Antibody Fv substitutions against the Paenibacillus head-to-tail stopper

The head-to-tail stopper from Paenibacillus poses a mixed chemical problem. At this site, basic, acidic and hydrophobic side chains lie close together across strands and loops. A binder has to fit that uneven surface while repaying the cost of stripping water from its polar groups.

Target sequence: MPMGISLRQQVTVYPPDSDDPNNPTPDSDPFKLRCRFQEGTEVVSDQHGREVVSSAQIFLDKFANVSAASEYEYVDETGAARRYTTVTTARKRWLNGKTILTVVYVK

Starting antibody Fv: VH: EVQLVQSGAEVKKPGSSVKVSCKASGYTFIDYPMHWVRQAPGQGLEWIGEIDPYEGIPNYNQKFKDRATLTVDKSTSTAYMELSSLRSEDTAVYYCAREFFERGEILAFDIWGQGTLVTVSS VL: DIQMTQSPSSVSASVGDRVTITCKASQGIYIFLAWYQQKPGKSPKLLIYAGNKRASGVPSRFSDSGSGTDFTLTISSLQPEDFATYFCQQYRLLPFTFGGGTKVEIK

In silico complex, binder last:
Amino acid sequence: MPMGISLRQQVTVYPPDSDDPNNPTPDSDPFKLRCRFQEGTEVVSDQHGREVVSSAQIFLDKFANVSAASEYEYVDETGAARRYTTVTTARKRWLNGKTILTVVYVK
Amino acid sequence: EVQLVQSGAEVKKPGSSVKVSCKASGYTFIDYPMHWVRQAPGQGLEWIGEIDPYEGIPNYNQKFKDRATLTVDKSTSTAYMELSSLRSEDTAVYYCAREFFERGEILAFDIWGQGTLVTVSS
Amino acid sequence: DIQMTQSPSSVSASVGDRVTITCKASQGIYIFLAWYQQKPGKSPKLLIYAGNKRASGVPSRFSDSGSGTDFTLTISSLQPEDFATYFCQQYRLLPFTFGGGTKVEIK
């Protein structure tokens, strides 16, 4: 494995409820991904170029099966569960200069 | 061939500690979380915790947090579980198990070590 | 913690019989359930994950049905090598928890 990031946390991904020909994500069952979950307010551009505020970032495997309509559940170290919606998704190079991740900005 | 090979059986007195090793081969050790699970005689399975071998960061079942220590040695592809302040109810077979996953998805434990019997008796 | 209740604790059956084993979660786990087979003196072997997917090399006579809280492992035609103890495991929430096991014995 190239030098990378530890994805030691977990999120539950809730895909869209129905198939969409423009977003063909056929599996509606939820699934769990290893991640790094990072709270923090950022202003990001959505798919239409509008500025939107995100409250957290979810760092995922480069090939993680996520879509713009996905929702996420994160359970923190105290056991508190919170639900998030996708603001935008990006590919980003990690701080080690080598690892490419899928980053989901959520609110 | 993917394998997890554990250290041999141990007999311990109450109040002492045990450290079980789990050597991985046939795959890239730092890419897969390692889990520890125990099974008391004639009983079900109990999850002790997990460790991310890349950064060596553990996550414990709260039941064991004060007594269990999970570590790794990346140079030997070996995971360790140490349990302190042993009691008779800690008598069990201790397993390491590799988390199977694809594209980051968590899919259960696909490869298990052979188990290590730890017997705690006075 | 999510409690996993497994029944029956044992079953006596003959080769060729249909065997069903149930597993009930104390709260919803969606499809985040796995089944393991354990023979005496051996470690557990993964049979089924994600509520219905067979692990590589597992015969088609093993199947699972259910979601949410109630799950059933079915062995459609019991074979001599199937005499073992079977465990369910939830992996929705930490700590991961297991059912108490079902021992399948020759009649």

All structures and effects described here are computed rather than measured, and real binding may differ. Binder residues are marked VH (heavy chain) or VL (light chain), and numbering runs sequentially along each chain. Each mutant is made from, and compared with, the best design so far, called the incumbent.

1. Problem: VH E99, in CDR-H3, forms a salt bridge with target R34. Would VH E99F be likely to compromise the hold on the target? Solution: Yes, the hold probably loosens, and the starting design remains the incumbent. The mutant cannot be placed on the target with confidence. Phenylalanine has no charge to offer the arginine, which may account for the loss.

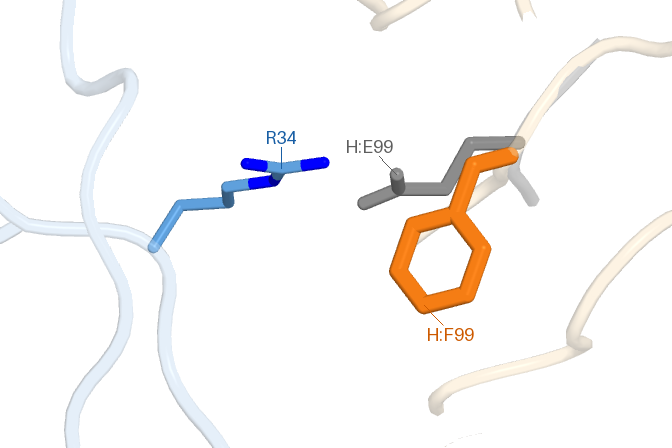
VH E99F laid onto the incumbent's pose near target R34, with the old side chain gray, the new one orange and the target blue. In every panel, a dashed line is a polar contact in that particular model; the text follows the consensus of the predictions, so the two can differ.

2. Problem: VH G104, in CDR-H3, shares a backbone-to-backbone hydrogen bond with target R34. Does VH G104V give the target a stronger partner than the incumbent? Solution: No, a weaker one is predicted, so glycine stays. No reliable bound structure emerges. This close approach of backbones probably depends on glycine's small size or its freedom to adopt unusual backbone angles.

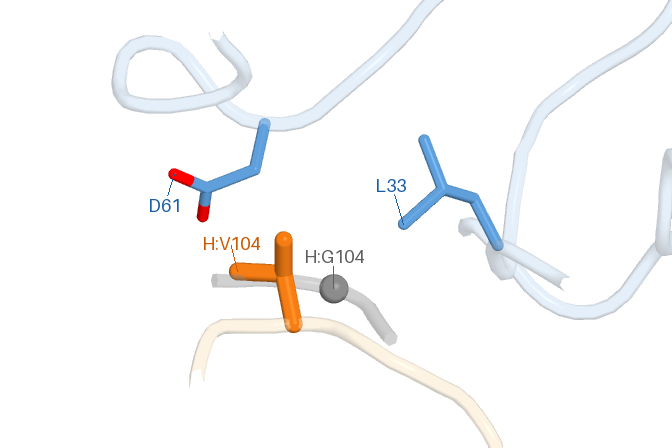
VH G104V with target L33 and D61.

3. Problem: VL F32, in CDR-L1, rests against target T12, P30, F31 and K32. Is the VL F32I mutant a poorer binder than the incumbent? Solution: No, it is predicted to be a far better binder, and it becomes the incumbent. Isoleucine keeps the packing on target F31 and K32 and gives up the rest. A shorter list of neighbours does not explain the gain, though the smaller, branched side chain may fit with less strain than the ring.

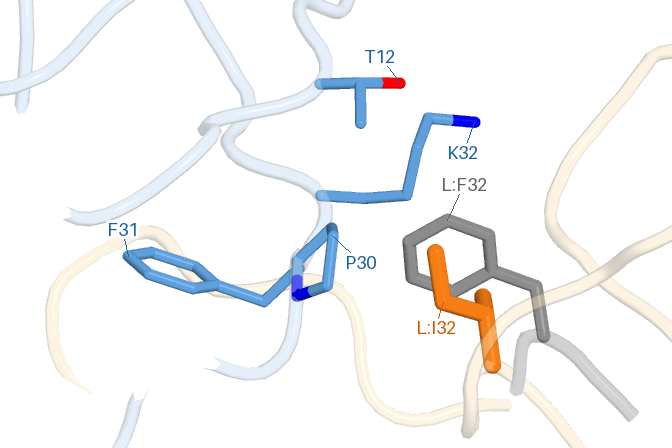
VL F32I with target T12, P30, F31 and K32.

4. Problem: VL I31, in CDR-L1, lies against D29 in a target loop. Does VL I31F weaken or strengthen the grip? Solution: It weakens the modelled grip and is set aside. Phenylalanine still meets target D29, so the contacts offer no clear cause. A larger ring may simply be harder to accommodate beside that aspartate.

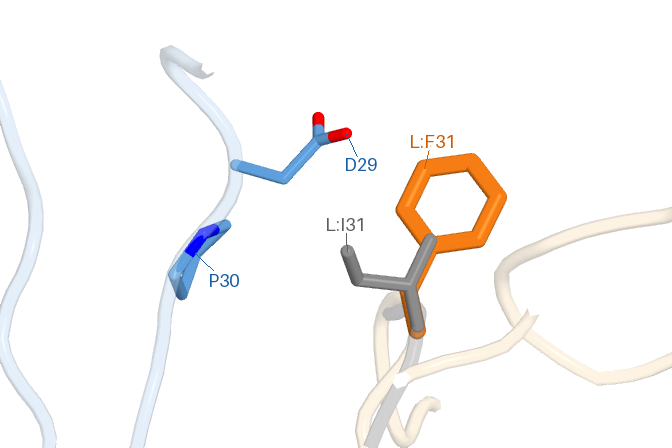
VL I31F with target D29 and P30.

5. Problem: VH I106, in CDR-H3, nestles against the target strand residues Q10, K32, L33 and R34, and its backbone hydrogen-bonds to that of K32. In which direction does VH I106W push binding? Solution: Steeply downward in the prediction, so isoleucine stays. The mutant's position on the target is uncertain. The bulky indole probably crowds this spot and prevents the backbones from pairing.

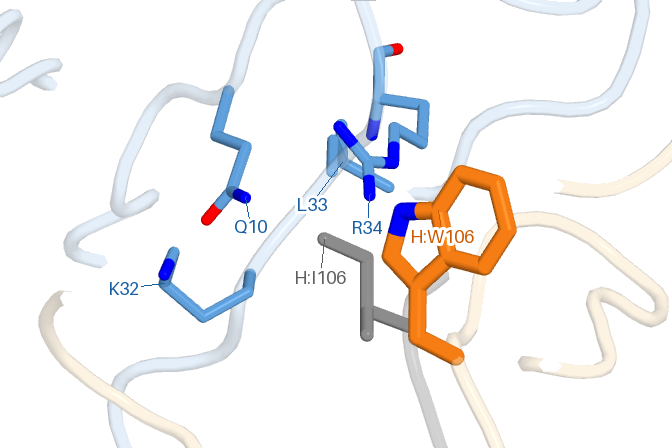
VH I106W laid onto the incumbent's pose, with target Q10, K32, L33 and R34.

6. Problem: VH E99W replaces the CDR-H3 glutamate that pairs with target R34. Before it goes on an order sheet, does it hurt binding? Solution: Yes, predicted binding suffers badly, and the incumbent stands. There is no dependable bound arrangement to inspect. Like phenylalanine, tryptophan removes the charge facing the arginine, and its greater bulk may add crowding.

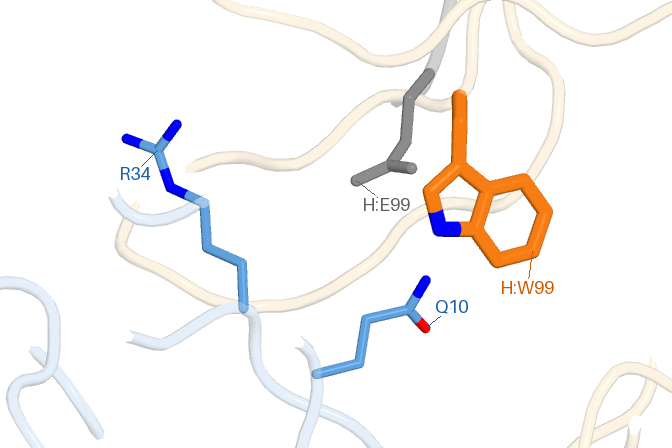
VH E99W with target Q10 and R34.

7. Problem: VL R92, in CDR-L3, makes a salt bridge with target E73, while its backbone hydrogen-bonds to target K32. Would VL R92G compromise the hold? Solution: Yes, it is expected to do so severely, and arginine is retained. The modelling settles on no trustworthy complex. Glycine cannot pair with the glutamate, and its flexibility may also unsettle the backbone that receives the lysine.

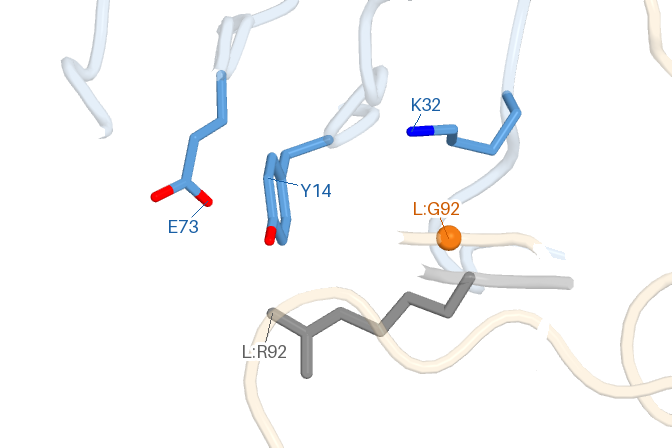
VL R92G with target Y14, K32 and E73.

8. Problem: VH Y54, in CDR-H2, lies along target G4, I5 and S6 and hydrogen-bonds to the backbone of G4. Does VH Y54L offer the target a stronger partner? Solution: No, a roughly equivalent one is predicted, and the incumbent is kept. Leucine packs against the same stretch without the hydrogen bond, and elsewhere VH I106 loses touch with target L33. The tyrosine's bond appears to be worth little overall, perhaps because water can replace it.

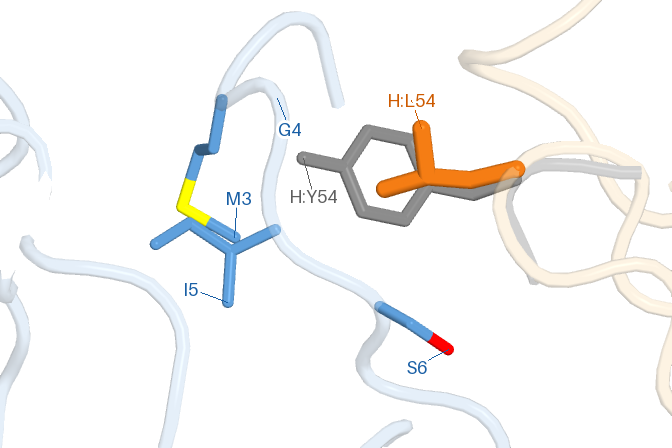
VH Y54L with target M3, G4, I5 and S6.

9. Problem: VH E105, in CDR-H3, leans on target F31. Does the VH E105D mutant bind more poorly than the incumbent? Solution: Yes, it is computed to be a much poorer binder and is dropped. Aspartate still touches target F31 and also meets L33, so lost packing does not explain the result. One possibility is that the shorter side chain holds its charge too near these hydrophobic residues.

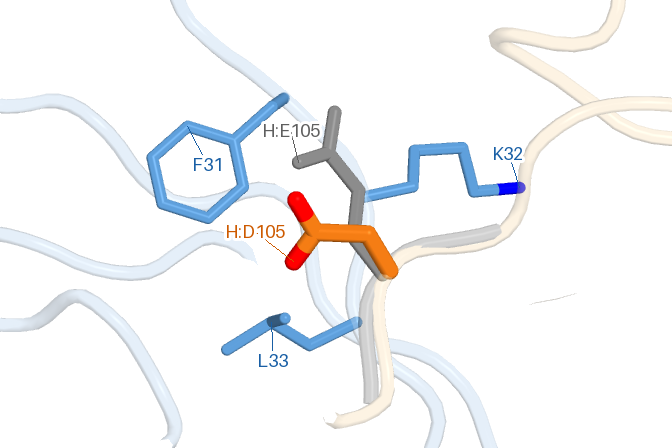
VH E105D with target F31, K32 and L33.

10. Problem: VL Y30, in CDR-L1, sits against target Y14 and P30 and hydrogen-bonds to Y14. Does VL Y30R loosen or tighten the grip? Solution: The predicted grip loosens greatly, so tyrosine stays. How the mutant would sit is unresolved. A flexible, charged arginine probably cannot reproduce the combination of ring packing and a well-placed hydroxyl.

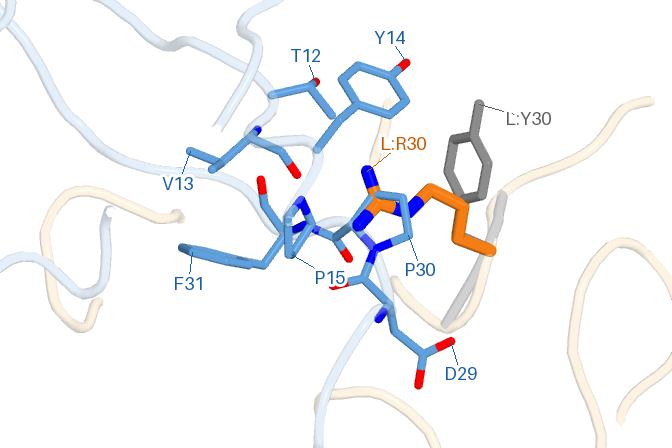
VL Y30R laid onto the incumbent's pose, with target residues including Y14, D29, P30 and F31.

11. Problem: VH E99D shortens the acidic CDR-H3 side chain that bridges to target R34. Which way does it move binding? Solution: Downward, by the prediction, and glutamate is kept. Aspartate still forms the salt bridge, so charge alone seems insufficient. Glutamate's extra methylene may let it reach the arginine with better geometry.

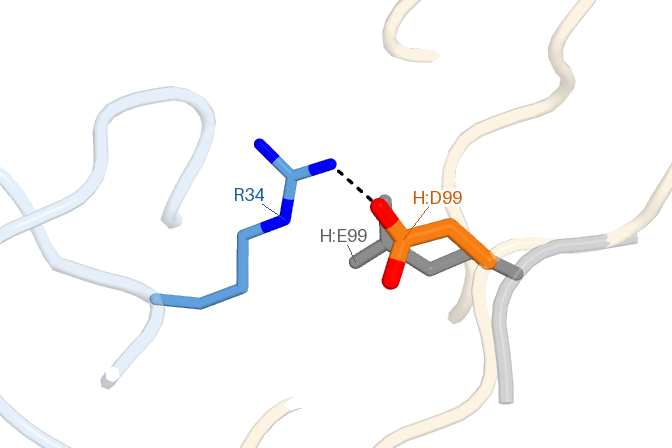
VH E99D with target R34.

12. Problem: VH G104E adds an acidic side chain where the CDR-H3 backbone bonds to that of target R34. Would ordering this mutant mean sacrificing binding? Solution: Yes, binding is expected to suffer heavily, and the incumbent stays. No convincing placement is found. As with valine, there may be too little room for a side chain, and nearby target D61 could also repel the new charge.

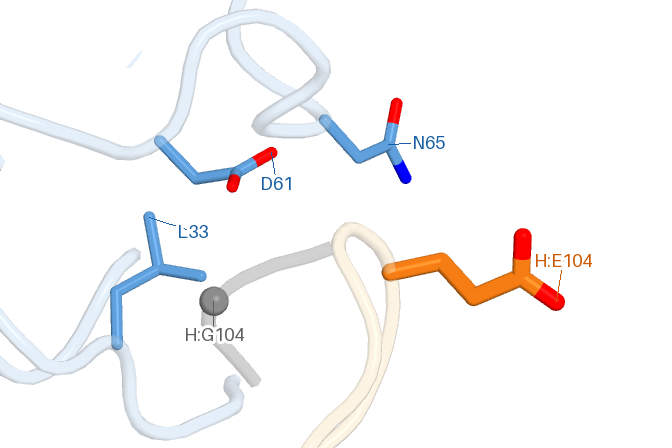
VH G104E laid onto the incumbent's pose, with target L33, D61 and N65.

13. Problem: VL F96, in CDR-L3, only grazes target Q10. Is VL F96Y likely to compromise the hold? Solution: Unlikely; the hold is predicted to tighten, and this mutant becomes the incumbent, carrying VL F32I/F96Y. Tyrosine hydrogen-bonds to target Q10. The gain plausibly comes from the added hydroxyl, which gives the glutamine's amide a partner while the ring is preserved.

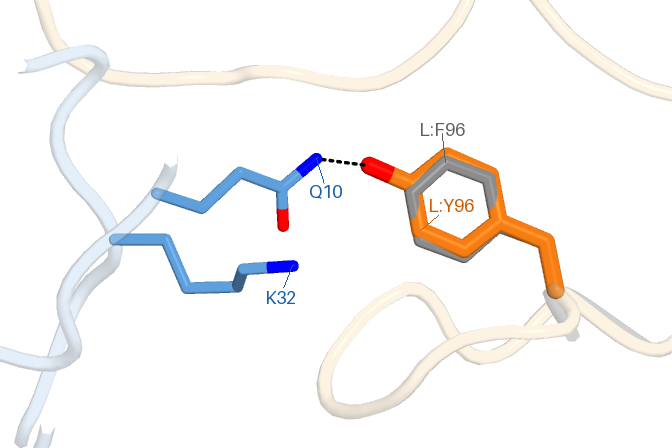
VL F96Y with target Q10 and K32.

14. Problem: In the new incumbent, VH Y54 still covers target G4, I5 and S6 and bonds to the G4 backbone. Does VH Y54L make a stronger partner in this setting? Solution: No, the modelled binding is about equal, and the substitution is not adopted. Leucine now packs only against target S6. Shedding the other contacts at no evident cost suggests that they contribute little.

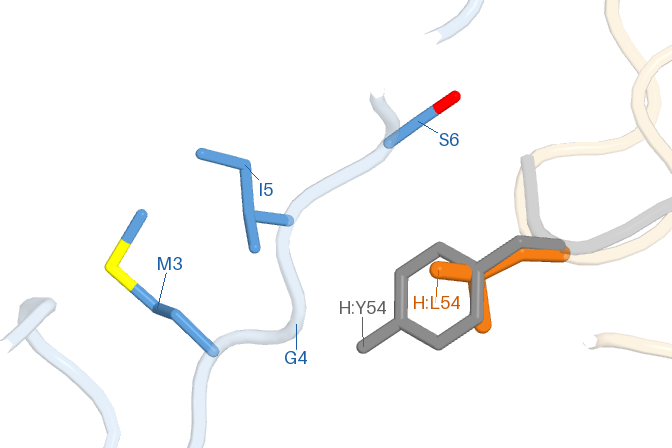
VH Y54L with target M3, G4, I5 and S6.

15. Problem: VH F101, in CDR-H3, has no consistent contact with the target. Is the VH F101V mutant a poorer binder than the incumbent? Solution: No, it is predicted to bind better, and it takes over as incumbent with both VL substitutions retained. Valine makes no lasting contact either, so the interface gives no direct explanation. A smaller, beta-branched residue might help the loop adopt its bound shape.

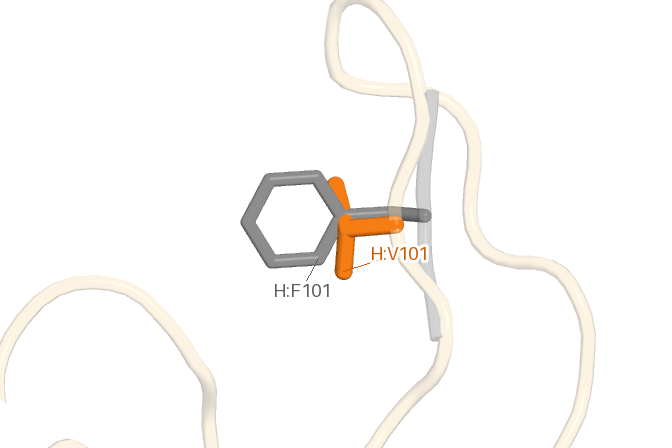
VH F101V, with no target residue close enough to be drawn.

16. Problem: VH I106 contacts target Q10, K32, L33 and R34 from CDR-H3 and pairs with the K32 backbone. Does VH I106P weaken or strengthen the grip? Solution: It weakens the computed grip and is not carried forward. Proline still lies against target K32, L33 and R34, but the Q10 contact and the backbone hydrogen bond disappear. Proline has no amide hydrogen to donate, which is probably part of the cost.

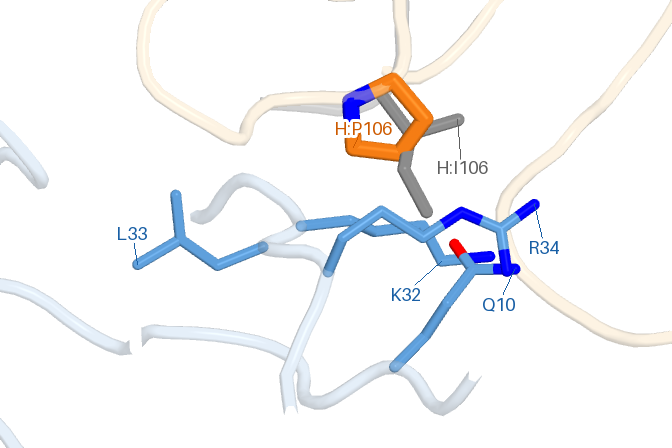
VH I106P with target Q10, K32, L33 and R34.

17. Problem: VH I30, in CDR-H1, does not steadily touch the target. In which direction does VH I30V push binding? Solution: Nowhere much; predicted binding stays put, as does the incumbent. Valine also has no regular partner on the target, so trimming a methyl group here presumably leaves the interface undisturbed.

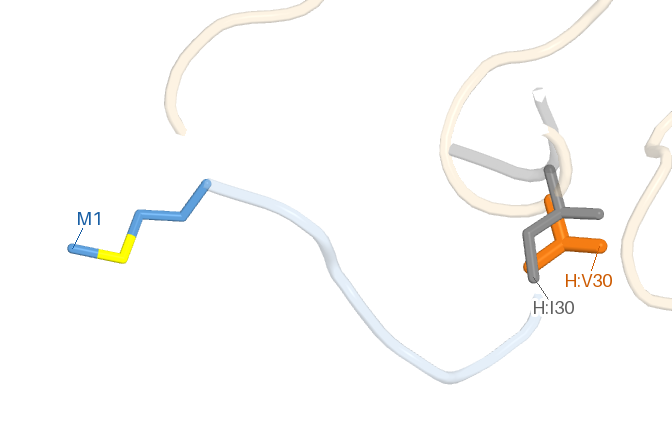
VH I30V with target M1.

18. Problem: VH Y54 now rests on target M3, G4 and S6, keeping its hydrogen bond to the G4 backbone. Before VH Y54S is ordered, should any harm to binding be expected? Solution: No, it is essentially neutral in the prediction, and the incumbent remains. Serine only brushes target S6. Together with the leucine mutants, this suggests that the target's N-terminal loop does not need an aromatic ring at this position.

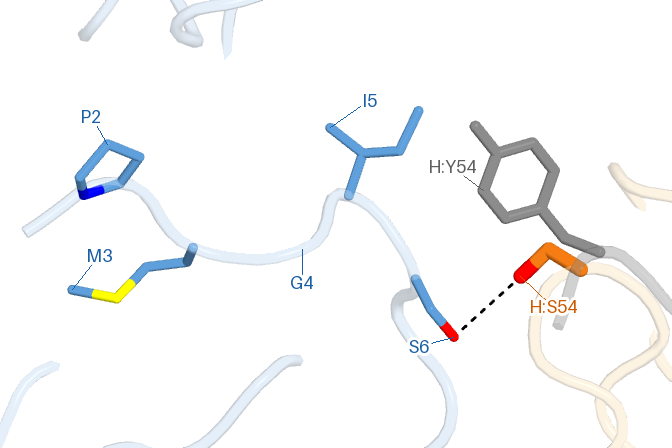
VH Y54S with target P2, M3, G4, I5 and S6.

The best design overall combines VH F101V with VL F32I/F96Y. It is predicted to bind far better than the starting design, and its interface is modelled with confidence.

Final sequence: VH: EVQLVQSGAEVKKPGSSVKVSCKASGYTFIDYPMHWVRQAPGQGLEWIGEIDPYEGIPNYNQKFKDRATLTVDKSTSTAYMELSSLRSEDTAVYYCAREFVERGEILAFDIWGQGTLVTVSS VL: DIQMTQSPSSVSASVGDRVTITCKASQGIYIILAWYQQKPGKSPKLLIYAGNKRASGVPSRFSDSGSGTDFTLTISSLQPEDFATYFCQQYRLLPYTFGGGTKVEIK

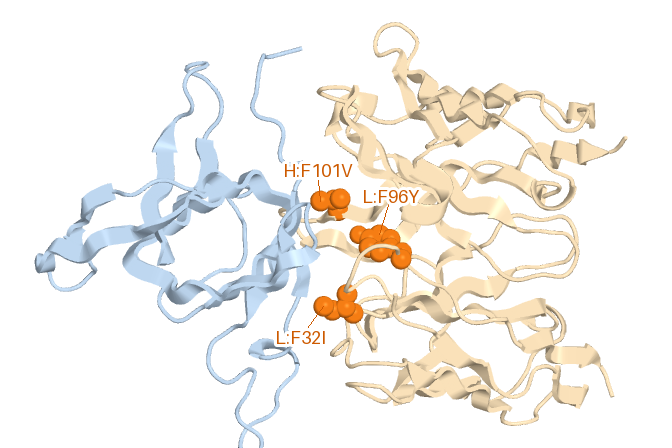
The whole final complex, with the target pale blue, the binder pale orange and the side chains of VH F101V and VL F32I/F96Y as orange spheres.

What, then, does this target want from a binder? The predictions favor a CDR-H3 that fits closely along target residues F31 to R34. That means glutamate at VH 99 to reach the arginine, glycine at VH 104 where the backbones meet, glutamate over aspartate at VH 105, and isoleucine at VH 106 for moderate bulk and an available backbone amide. VH E50 and VH P33 also engage target R34, although their importance is untested.

On the light chain, the predictions favor tyrosine at VL 30 against target Y14, isoleucine over phenylalanine at VL 31 and VL 32, arginine at VL 92 opposite target E73, and a tyrosine hydroxyl at VL 96 for target Q10. Valine is preferred to phenylalanine at VH 101, apparently through an indirect effect. There is latitude at VH 54, which accepts leucine or serine, and at VH 30, which accepts valine.

The changes to avoid, by the same predictions, are removing the charges that face target R34 and E73, adding a side chain at VH 104, putting tryptophan or proline at VH 106, and trading the VL 30 ring for arginine. Even shortening glutamate to aspartate at VH 99 or VH 105 is expected to cost binding, so side-chain length needs as much care as charge.